# Varying a minibinder against a Bacillus group-specific protein

The starting design is a helical minibinder of 94 residues with no reliably predicted position on its target, a group-specific protein from Bacillus. All structures and outcomes here are computed predictions, untested by experiment.

Target sequence: MQEYYFQTIEREERFFIYKNRDEYKEHRKVMESDGFEIKRNMRIEEKVNDLQELRDKYGDIEVHESEDLMGVKGTYFYRVGYYRERLVKKSATL

Starting design: QVTFKRLKNYLLQFFLDTEDNKKIAKKSAEFIADMILNRGIIKKGESKSNARKKAEQVAAEMQKSLKKKLSKSTEKELVEYLAEIIKLIIELRQ

Each variant is built on the running best, initially the starting design, and compared with it. Residues belong to the binder unless identified as the target's.

## 1. Arg6Glu

Arg6Glu, in helix 1, makes the modelled interaction weaker. The side chain goes from positive to negative, but neither design settles on the target, so no contacts explain the difference.

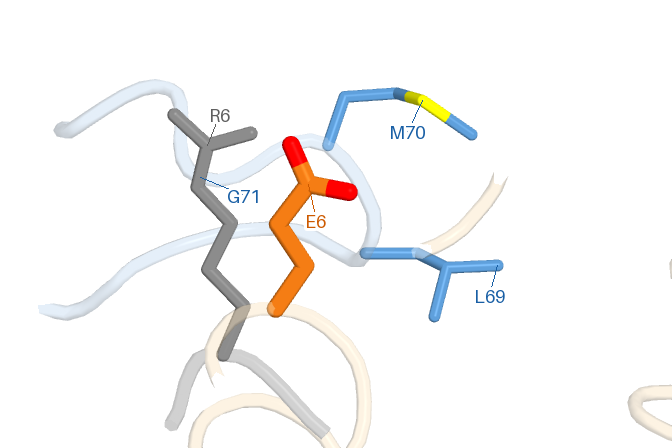
Arg6Glu, with the old side chain in gray, the new one in orange, and target Leu69, Met70 and Gly71 in blue. The close-ups each come from a single predicted structure, whose polar contacts are dashed; the discussion ignores those that don't recur across predictions.

## 2. Leu16Glu/Glu77Asn/Glu84Asp

With Leu16Glu/Glu77Asn/Glu84Asp, the modelled interaction weakens. Helix 1 gains an acid, while helix 4 has one neutralized and another shortened. The placement remains uncertain, and the effects cannot be separated.

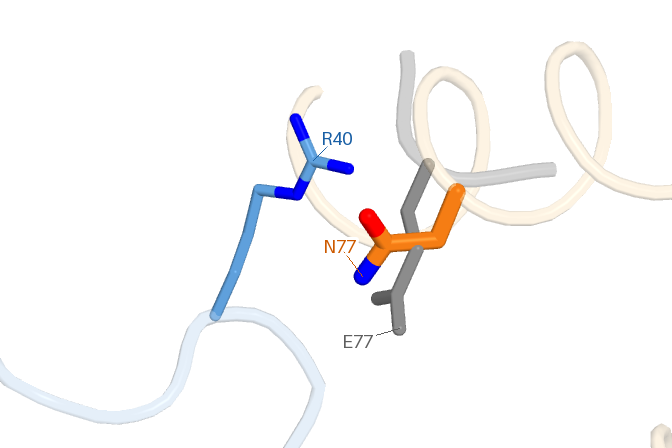
Glu77Asn near target Arg40, with the old binder laid onto the new pose.

## 3. Arg6Ser/Asp17Asn/Glu77Lys

Arg6Ser/Asp17Asn/Glu77Lys strengthens the modelled interaction and becomes the running best. The binder now has a defined pose, with helix 1 against the target. Ser6 hydrogen-bonds to the backbone of target Leu69 and rests on target Met70, both in a loop. Asn17 hydrogen-bonds to target Arg21 and Tyr78, lies against target Tyr24 and Ile44, and bonds through its backbone to target Arg28. Lys77 finds no lasting partner. Compact, neutral polar groups may suit positions 6 and 17, though neither is tested alone.

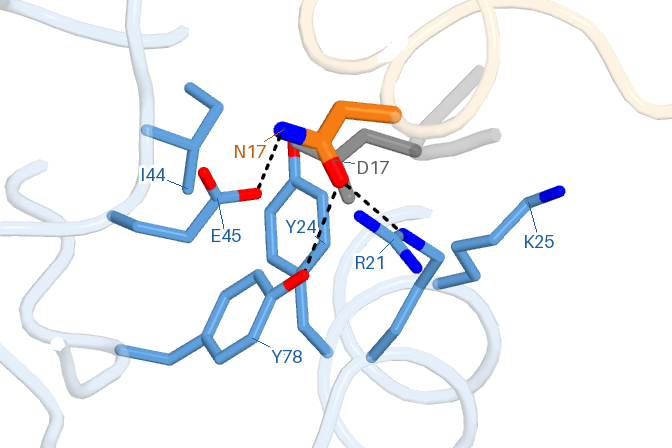
Asp17Asn among target Arg21, Tyr24, Ile44, Glu45 and Tyr78.

## 4. Gln13Met

The modelled interaction gets weaker with Gln13Met, in helix 1. Gln13 hydrogen-bonds to target Arg21, and the variant has no dependable pose. Methionine is similar in length but lacks the amide, suggesting that polarity matters here.

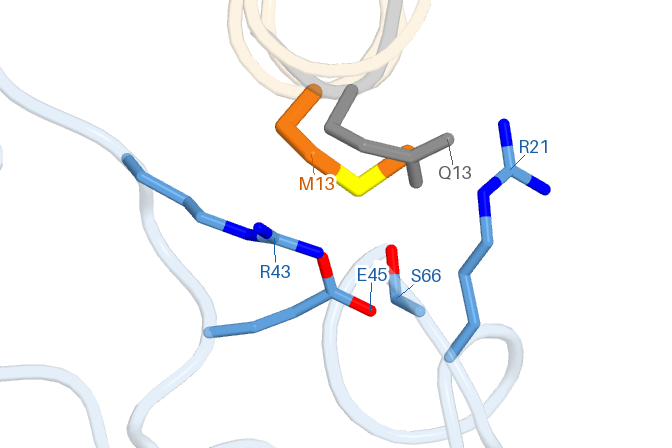
Gln13Met with target Arg21, Arg43, Glu45 and Ser66.

## 5. Leu16Glu

Leu16Glu alone weakens the modelled interaction. Leu16 leans on Arg21 in a target helix, and its backbone bonds to target Lys25. Glutamate might seem a good match for these basic residues, yet the pose becomes uncertain. Leucine may be useful because it covers the hydrocarbon stem of the arginine.

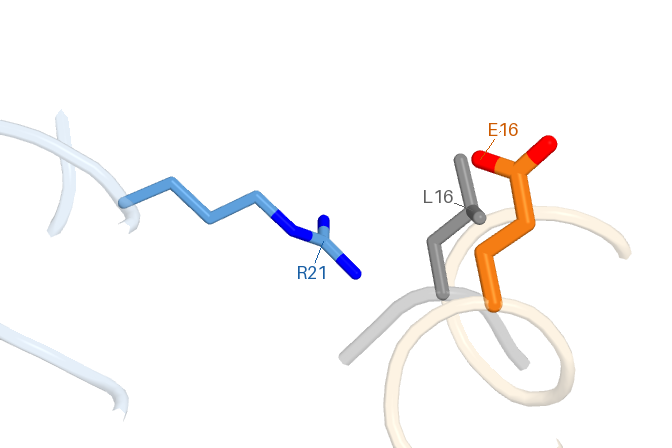
Leu16Glu beside target Arg21.

## 6. Lys77Glu

Lys77Glu, restoring the original residue in helix 4, makes the modelled interaction much stronger. Where lysine has no consistent contact, glutamate forms a salt bridge with target Arg28, so an acid appears to suit this arginine-rich surface. The gain in variant 3 probably comes despite its lysine. The running best now carries just Arg6Ser/Asp17Asn.

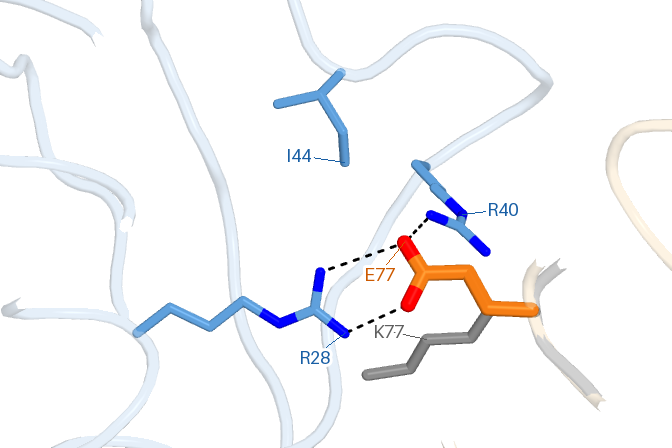
Lys77Glu with target Arg28, Arg40 and Ile44, the old binder superimposed on the new pose.

## 7. Ser6Thr/Tyr10Met/Leu88Val

Ser6Thr/Tyr10Met/Leu88Val leaves the modelled interaction much weaker. Thr6 keeps the bond to the backbone of target Leu69, and Val88, in helix 4, still touches that residue. In helix 1, Tyr10 spans target Met42, Arg43, Asp68 and Leu69, of which methionine reaches only Met42 and Leu69. Losing the broad aromatic ring is a plausible cause, although the other substitutions may contribute.

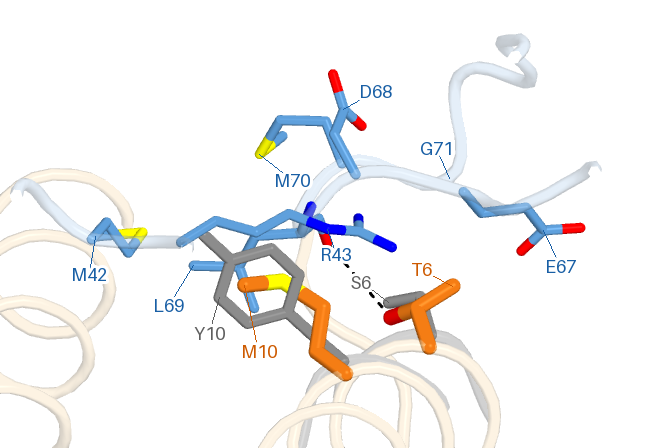
Tyr10Met and Ser6Thr with target Met42, Arg43, Asp68, Leu69 and Met70.

## 8. Leu16Glu

Leu16Glu, now on a binder carrying Glu77, sharply weakens the modelled interaction. As in variant 5, a pose with Leu16 against target Arg21 gives way to an uncertain placement. This supports a preference for a nonpolar side chain over an acid here.

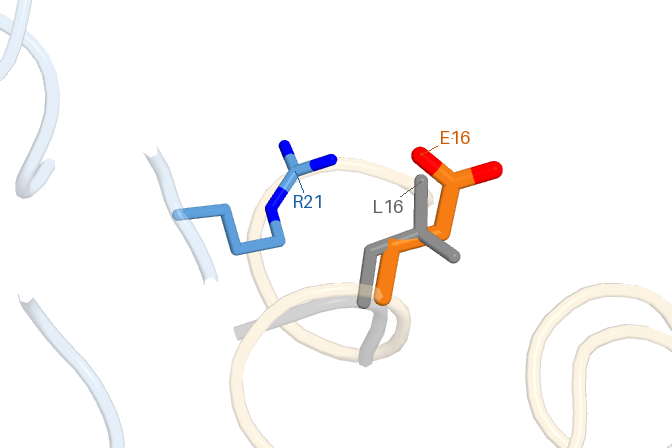
Leu16Glu near target Arg21, with the variant laid onto the earlier pose.

## 9. Asn17Asp/Ser65Gly/Tyr81Leu

The modelled interaction is weaker with Asn17Asp/Ser65Gly/Tyr81Leu. Asp17 trades hydrogen bonds with target Arg21, Glu45 and Tyr78 for a salt bridge to that arginine, and Leu16 loses its packing there. Leu81, in helix 4, touches target Met42 as tyrosine does. Position 65 has no steady partner, though glycine could loosen helix 3. The lost amide network may matter, but its effect is not isolated.

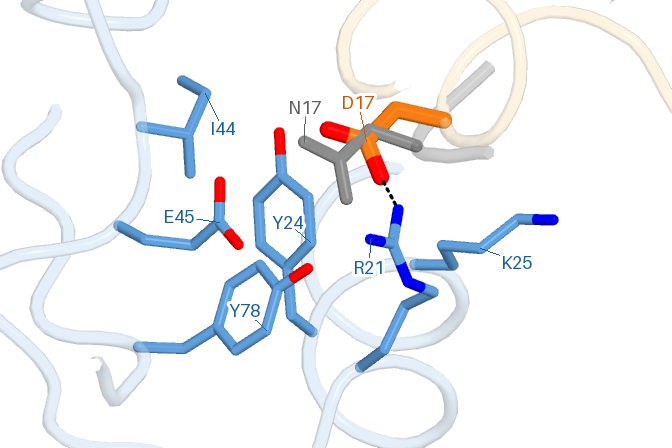
Asn17Asp among target Arg21, Tyr24, Glu45 and Tyr78.

## 10. Glu19Trp/Ser73Asn/Glu77Lys

Glu19Trp/Ser73Asn/Glu77Lys gives a much weaker modelled interaction. In the running best, the backbone of loop residue Glu19 bonds to target Lys25, Ser73 in helix 4 grazes target Glu32, and Glu77 pairs with target Arg28. The variant cannot be placed reliably. Undoing variant 6 probably accounts for at least part of the loss.

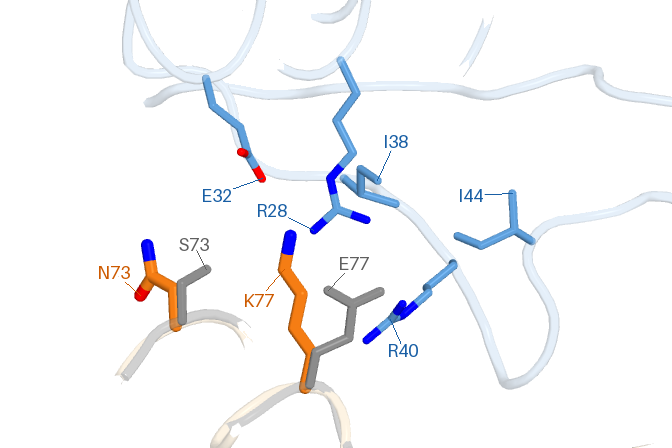
Glu77Lys and Ser73Asn near target Arg28, Glu32 and Arg40, with the variant laid onto the earlier pose.

## 11. Phe14Lys

Phe14Lys, in helix 1, greatly weakens the modelled interaction. Phenylalanine has no persistent target contact, whereas lysine hydrogen-bonds to the backbone of target Arg40 and Met42. However, the binder shifts: Gln13 loses target Arg21, and Leu16 loses target Arg21 and Lys25. The new bonds apparently fail to make up for that hold on the target helix.

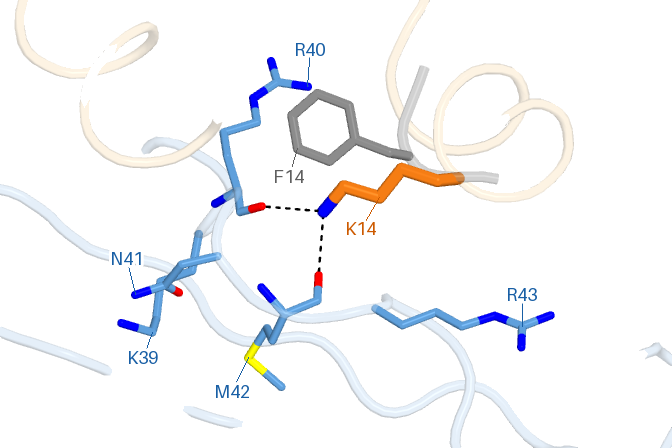
Phe14Lys beside target Lys39 through Arg43, with the old binder laid onto the new pose.

## 12. Leu7Met/Glu19Asp/Leu92Ala

With Leu7Met/Glu19Asp/Leu92Ala, the modelled interaction gets far weaker. Beforehand, Leu7 in helix 1 brushes target Leu69, the Glu19 backbone bonds to target Lys25, and Leu92 in helix 4 rests on target Met70. Afterwards, no clear pose emerges. Alanine may be too short to keep that hydrophobic contact, but any of the substitutions could be responsible.

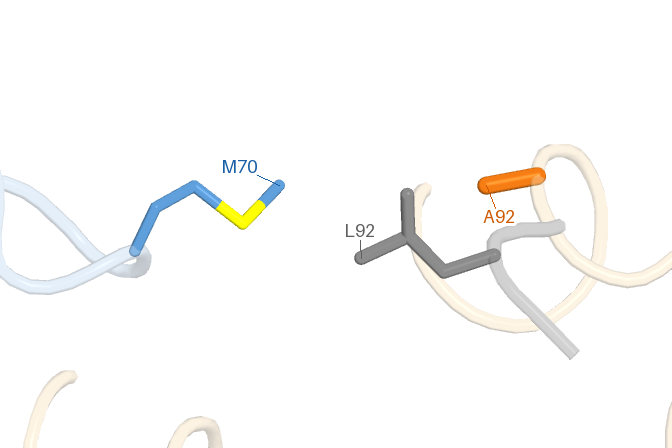
Leu92Ala near target Met70, with the variant laid onto the earlier pose.

## 13. Phe14Lys/Thr18Val/Tyr81Leu

Phe14Lys/Thr18Val/Tyr81Leu makes the modelled interaction far stronger, and all three substitutions join the running best. The binder shifts, and positions 14 and 18 of helix 1, previously without steady partners, engage a target loop. Lys14 lies along target Met42 and Arg43 and forms a salt bridge with Glu45 on a target strand. Val18 nestles against target Asn41 and Met42, while position 81 moves from target Met42 to Arg43.

Phe14Lys is unfavorable alone, and Tyr81Leu appears in the weaker variant 9, so context matters. Replacing threonine's hydroxyl with a methyl may favor a pose in which lysine reaches its acidic partner, but Thr18Val is not tested separately.

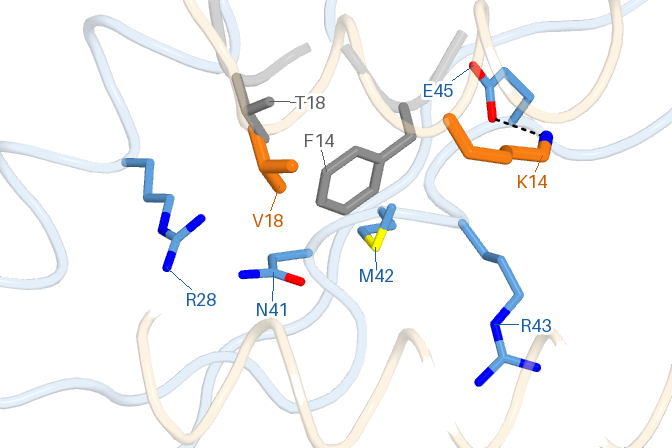
Phe14Lys and Thr18Val with target Asn41, Met42, Arg43 and Glu45.

## 14. Glu19Arg

The loop substitution Glu19Arg makes the modelled interaction much weaker. In place of a backbone bond to target Lys25, arginine forms a salt bridge with target Glu32 but presses against the positive target Arg28. Lys14 also loses its pairing with target Glu45. Repulsion and this disruption probably outweigh the new bridge.

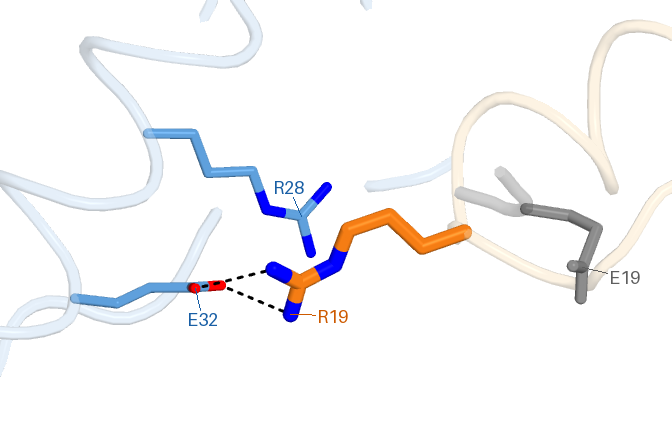
Glu19Arg with target Arg28 and Glu32.

## 15. Glu77Gln/Glu80Leu/Ile85Leu

Glu77Gln/Glu80Leu/Ile85Leu, all in helix 4, weakens the modelled interaction greatly. In the running best, Glu77 hydrogen-bonds to the backbone of target Asn41, Met42 and Arg43, and both Glu77 and Glu80 form salt bridges with that arginine. Gln77 stays against the loop without those bonds, and Leu80 only skims the arginine. Leu85 preserves contact with target Leu69, so the missing acids are the likelier cause.

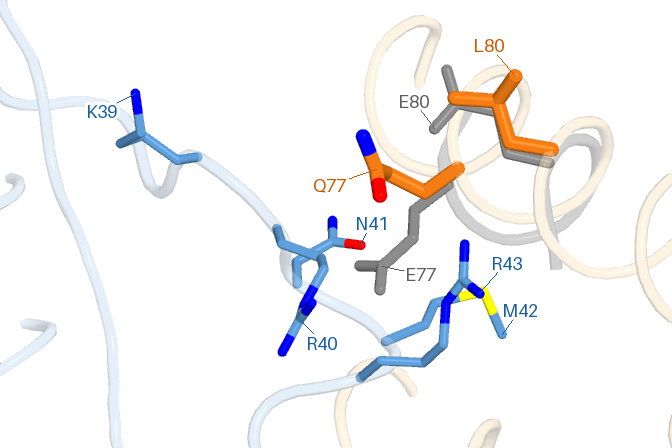
Glu77Gln and Glu80Leu alongside target Lys39 through Arg43.

## 16. Glu77Tyr

A much weaker modelled interaction follows from Glu77Tyr. Tyrosine rests on target Ile44, giving up glutamate's bonds to the loop backbone and its salt bridge with target Arg43. Lys14 also loses its packing on that loop. This single substitution suggests that aromatic bulk cannot replace a carboxylate, which both accepts hydrogen bonds and complements positive charge.

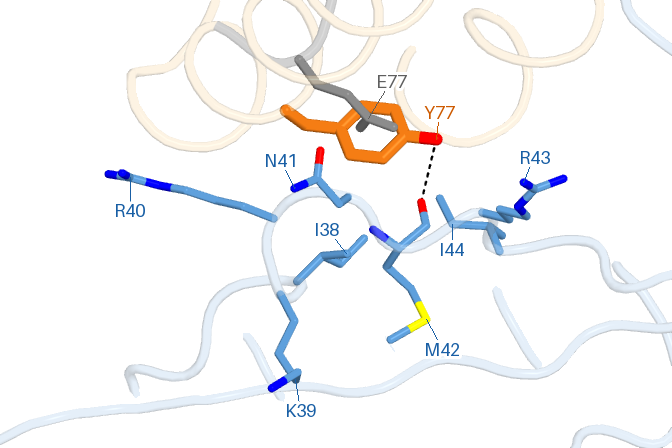
Glu77Tyr alongside target Ile38 through Ile44.

## 17. Gln13Asn/Asn17Trp/Leu88Phe

Gln13Asn/Asn17Trp/Leu88Phe leaves the modelled interaction far weaker. The binder moves, the shorter Asn13 no longer bonds to target Arg21, and Trp17 keeps none of asparagine's contacts with target Arg21, Met42, Ile44 and Glu45. Phe88 reaches target Met70 as well as Leu69. Tryptophan may be too large for its polar site, though the combination leaves that open.

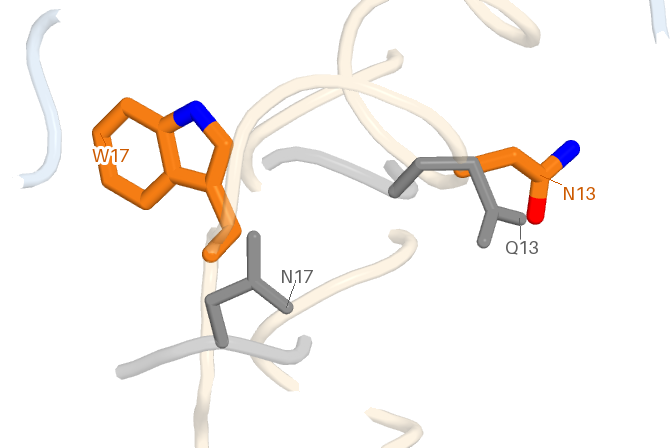
Asn17Trp and Gln13Asn, with the old binder laid onto the new pose and no target residue near enough to draw.

## 18. Ser6Arg/Ser65Ala/Glu77Gln

The modelled interaction weakens sharply with Ser6Arg/Ser65Ala/Glu77Gln. Arg6 bonds to the backbone of target Met70 instead of Leu69, and position 65 still has no steady partner. Gln77 keeps a bond to the backbone of target Met42, but neither it nor Glu80 pairs with target Arg43. As in variant 15, the lost charge is a likely contributor.

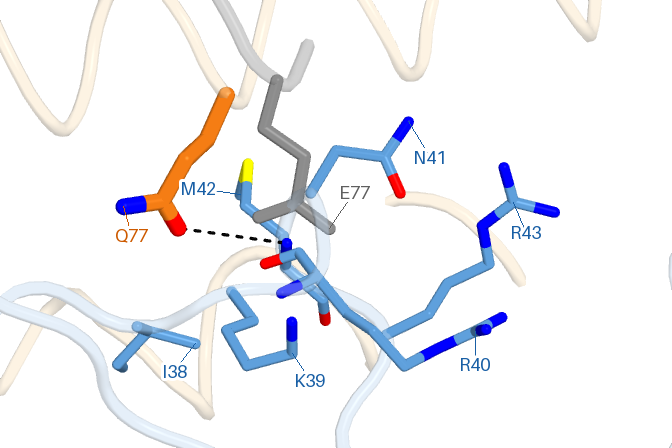
Glu77Gln alongside target Ile38 through Arg43.

## 19. Asn17Asp/Val18Ile/Thr74Asp

Asn17Asp/Val18Ile/Thr74Asp produces a much weaker modelled interaction. Asp17 pairs with target Arg21 but sits near the negative target Glu45. Position 18 and, in helix 4, position 74 both leave target Asn41 and Met42, with Asp74 pairing with target Arg28 instead. Lys14 and Phe15 lose target Met42 too. The new salt bridges seem a poor exchange for close packing around this methionine.

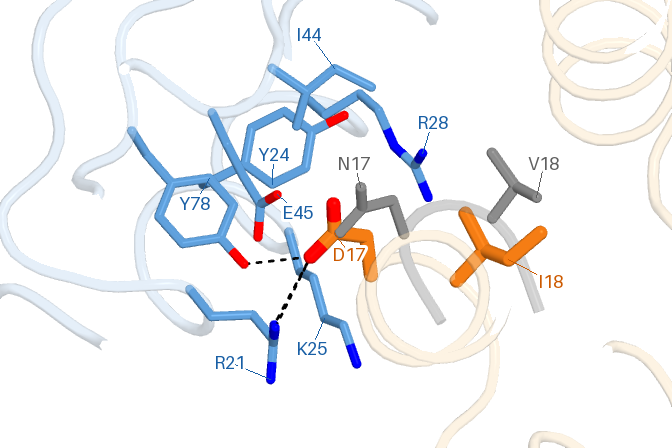
Asn17Asp and Val18Ile with target Arg21, Tyr24, Lys25, Arg28, Glu45 and Tyr78.

## What the predictions favor

The best design overall is variant 13, carrying Arg6Ser/Phe14Lys/Asp17Asn/Thr18Val/Tyr81Leu. Its interface is confidently predicted, and its modelled interaction is far stronger than the starting design's.

Final design: QVTFKSLKNYLLQKFLNVEDNKKIAKKSAEFIADMILNRGIIKKGESKSNARKKAEQVAAEMQKSLKKKLSKSTEKELVELLAEIIKLIIELRQ

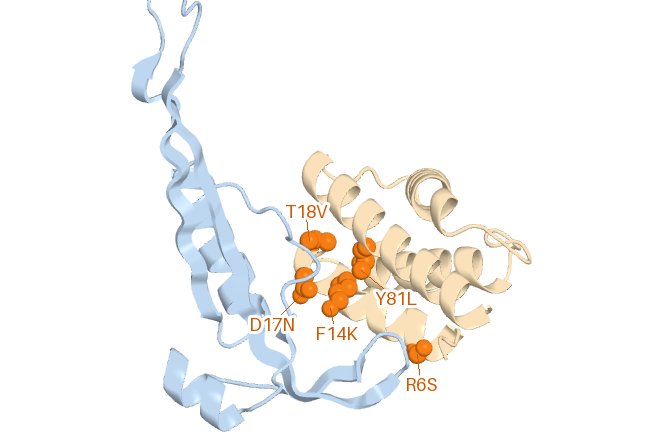
The final complex, with the target in pale blue, the binder in pale orange, and side chains that differ from the start as orange spheres.

The predictions favor a binder whose helices 1 and 4 both hold the target loop around Met42 and Arg43. Glutamate at position 77 has the clearest support, bonding to that loop's backbone and joining Glu80 and Glu84 around target Arg43. Phe15, Val18, Thr74 and Leu78 supply packing around target Met42. Lys14 pairs with target Glu45, but is favored only in the variant that also brings Val18 and Leu81.

Near target Arg21, the preferred side chains are neutral amides at positions 13 and 17 and leucine at 16. Around target Leu69, the favored design has a small hydrogen-bonding residue at 6, an aromatic ring at 10, and hydrophobic residues at 85 and 88.

The predictions argue against removing the acid at 77, and against methionine at 13, glutamate at 16 or arginine at 19. Less directly, they disfavor aspartate or tryptophan at 17. They also caution against adding salt bridges at the expense of existing packing and hydrogen bonds.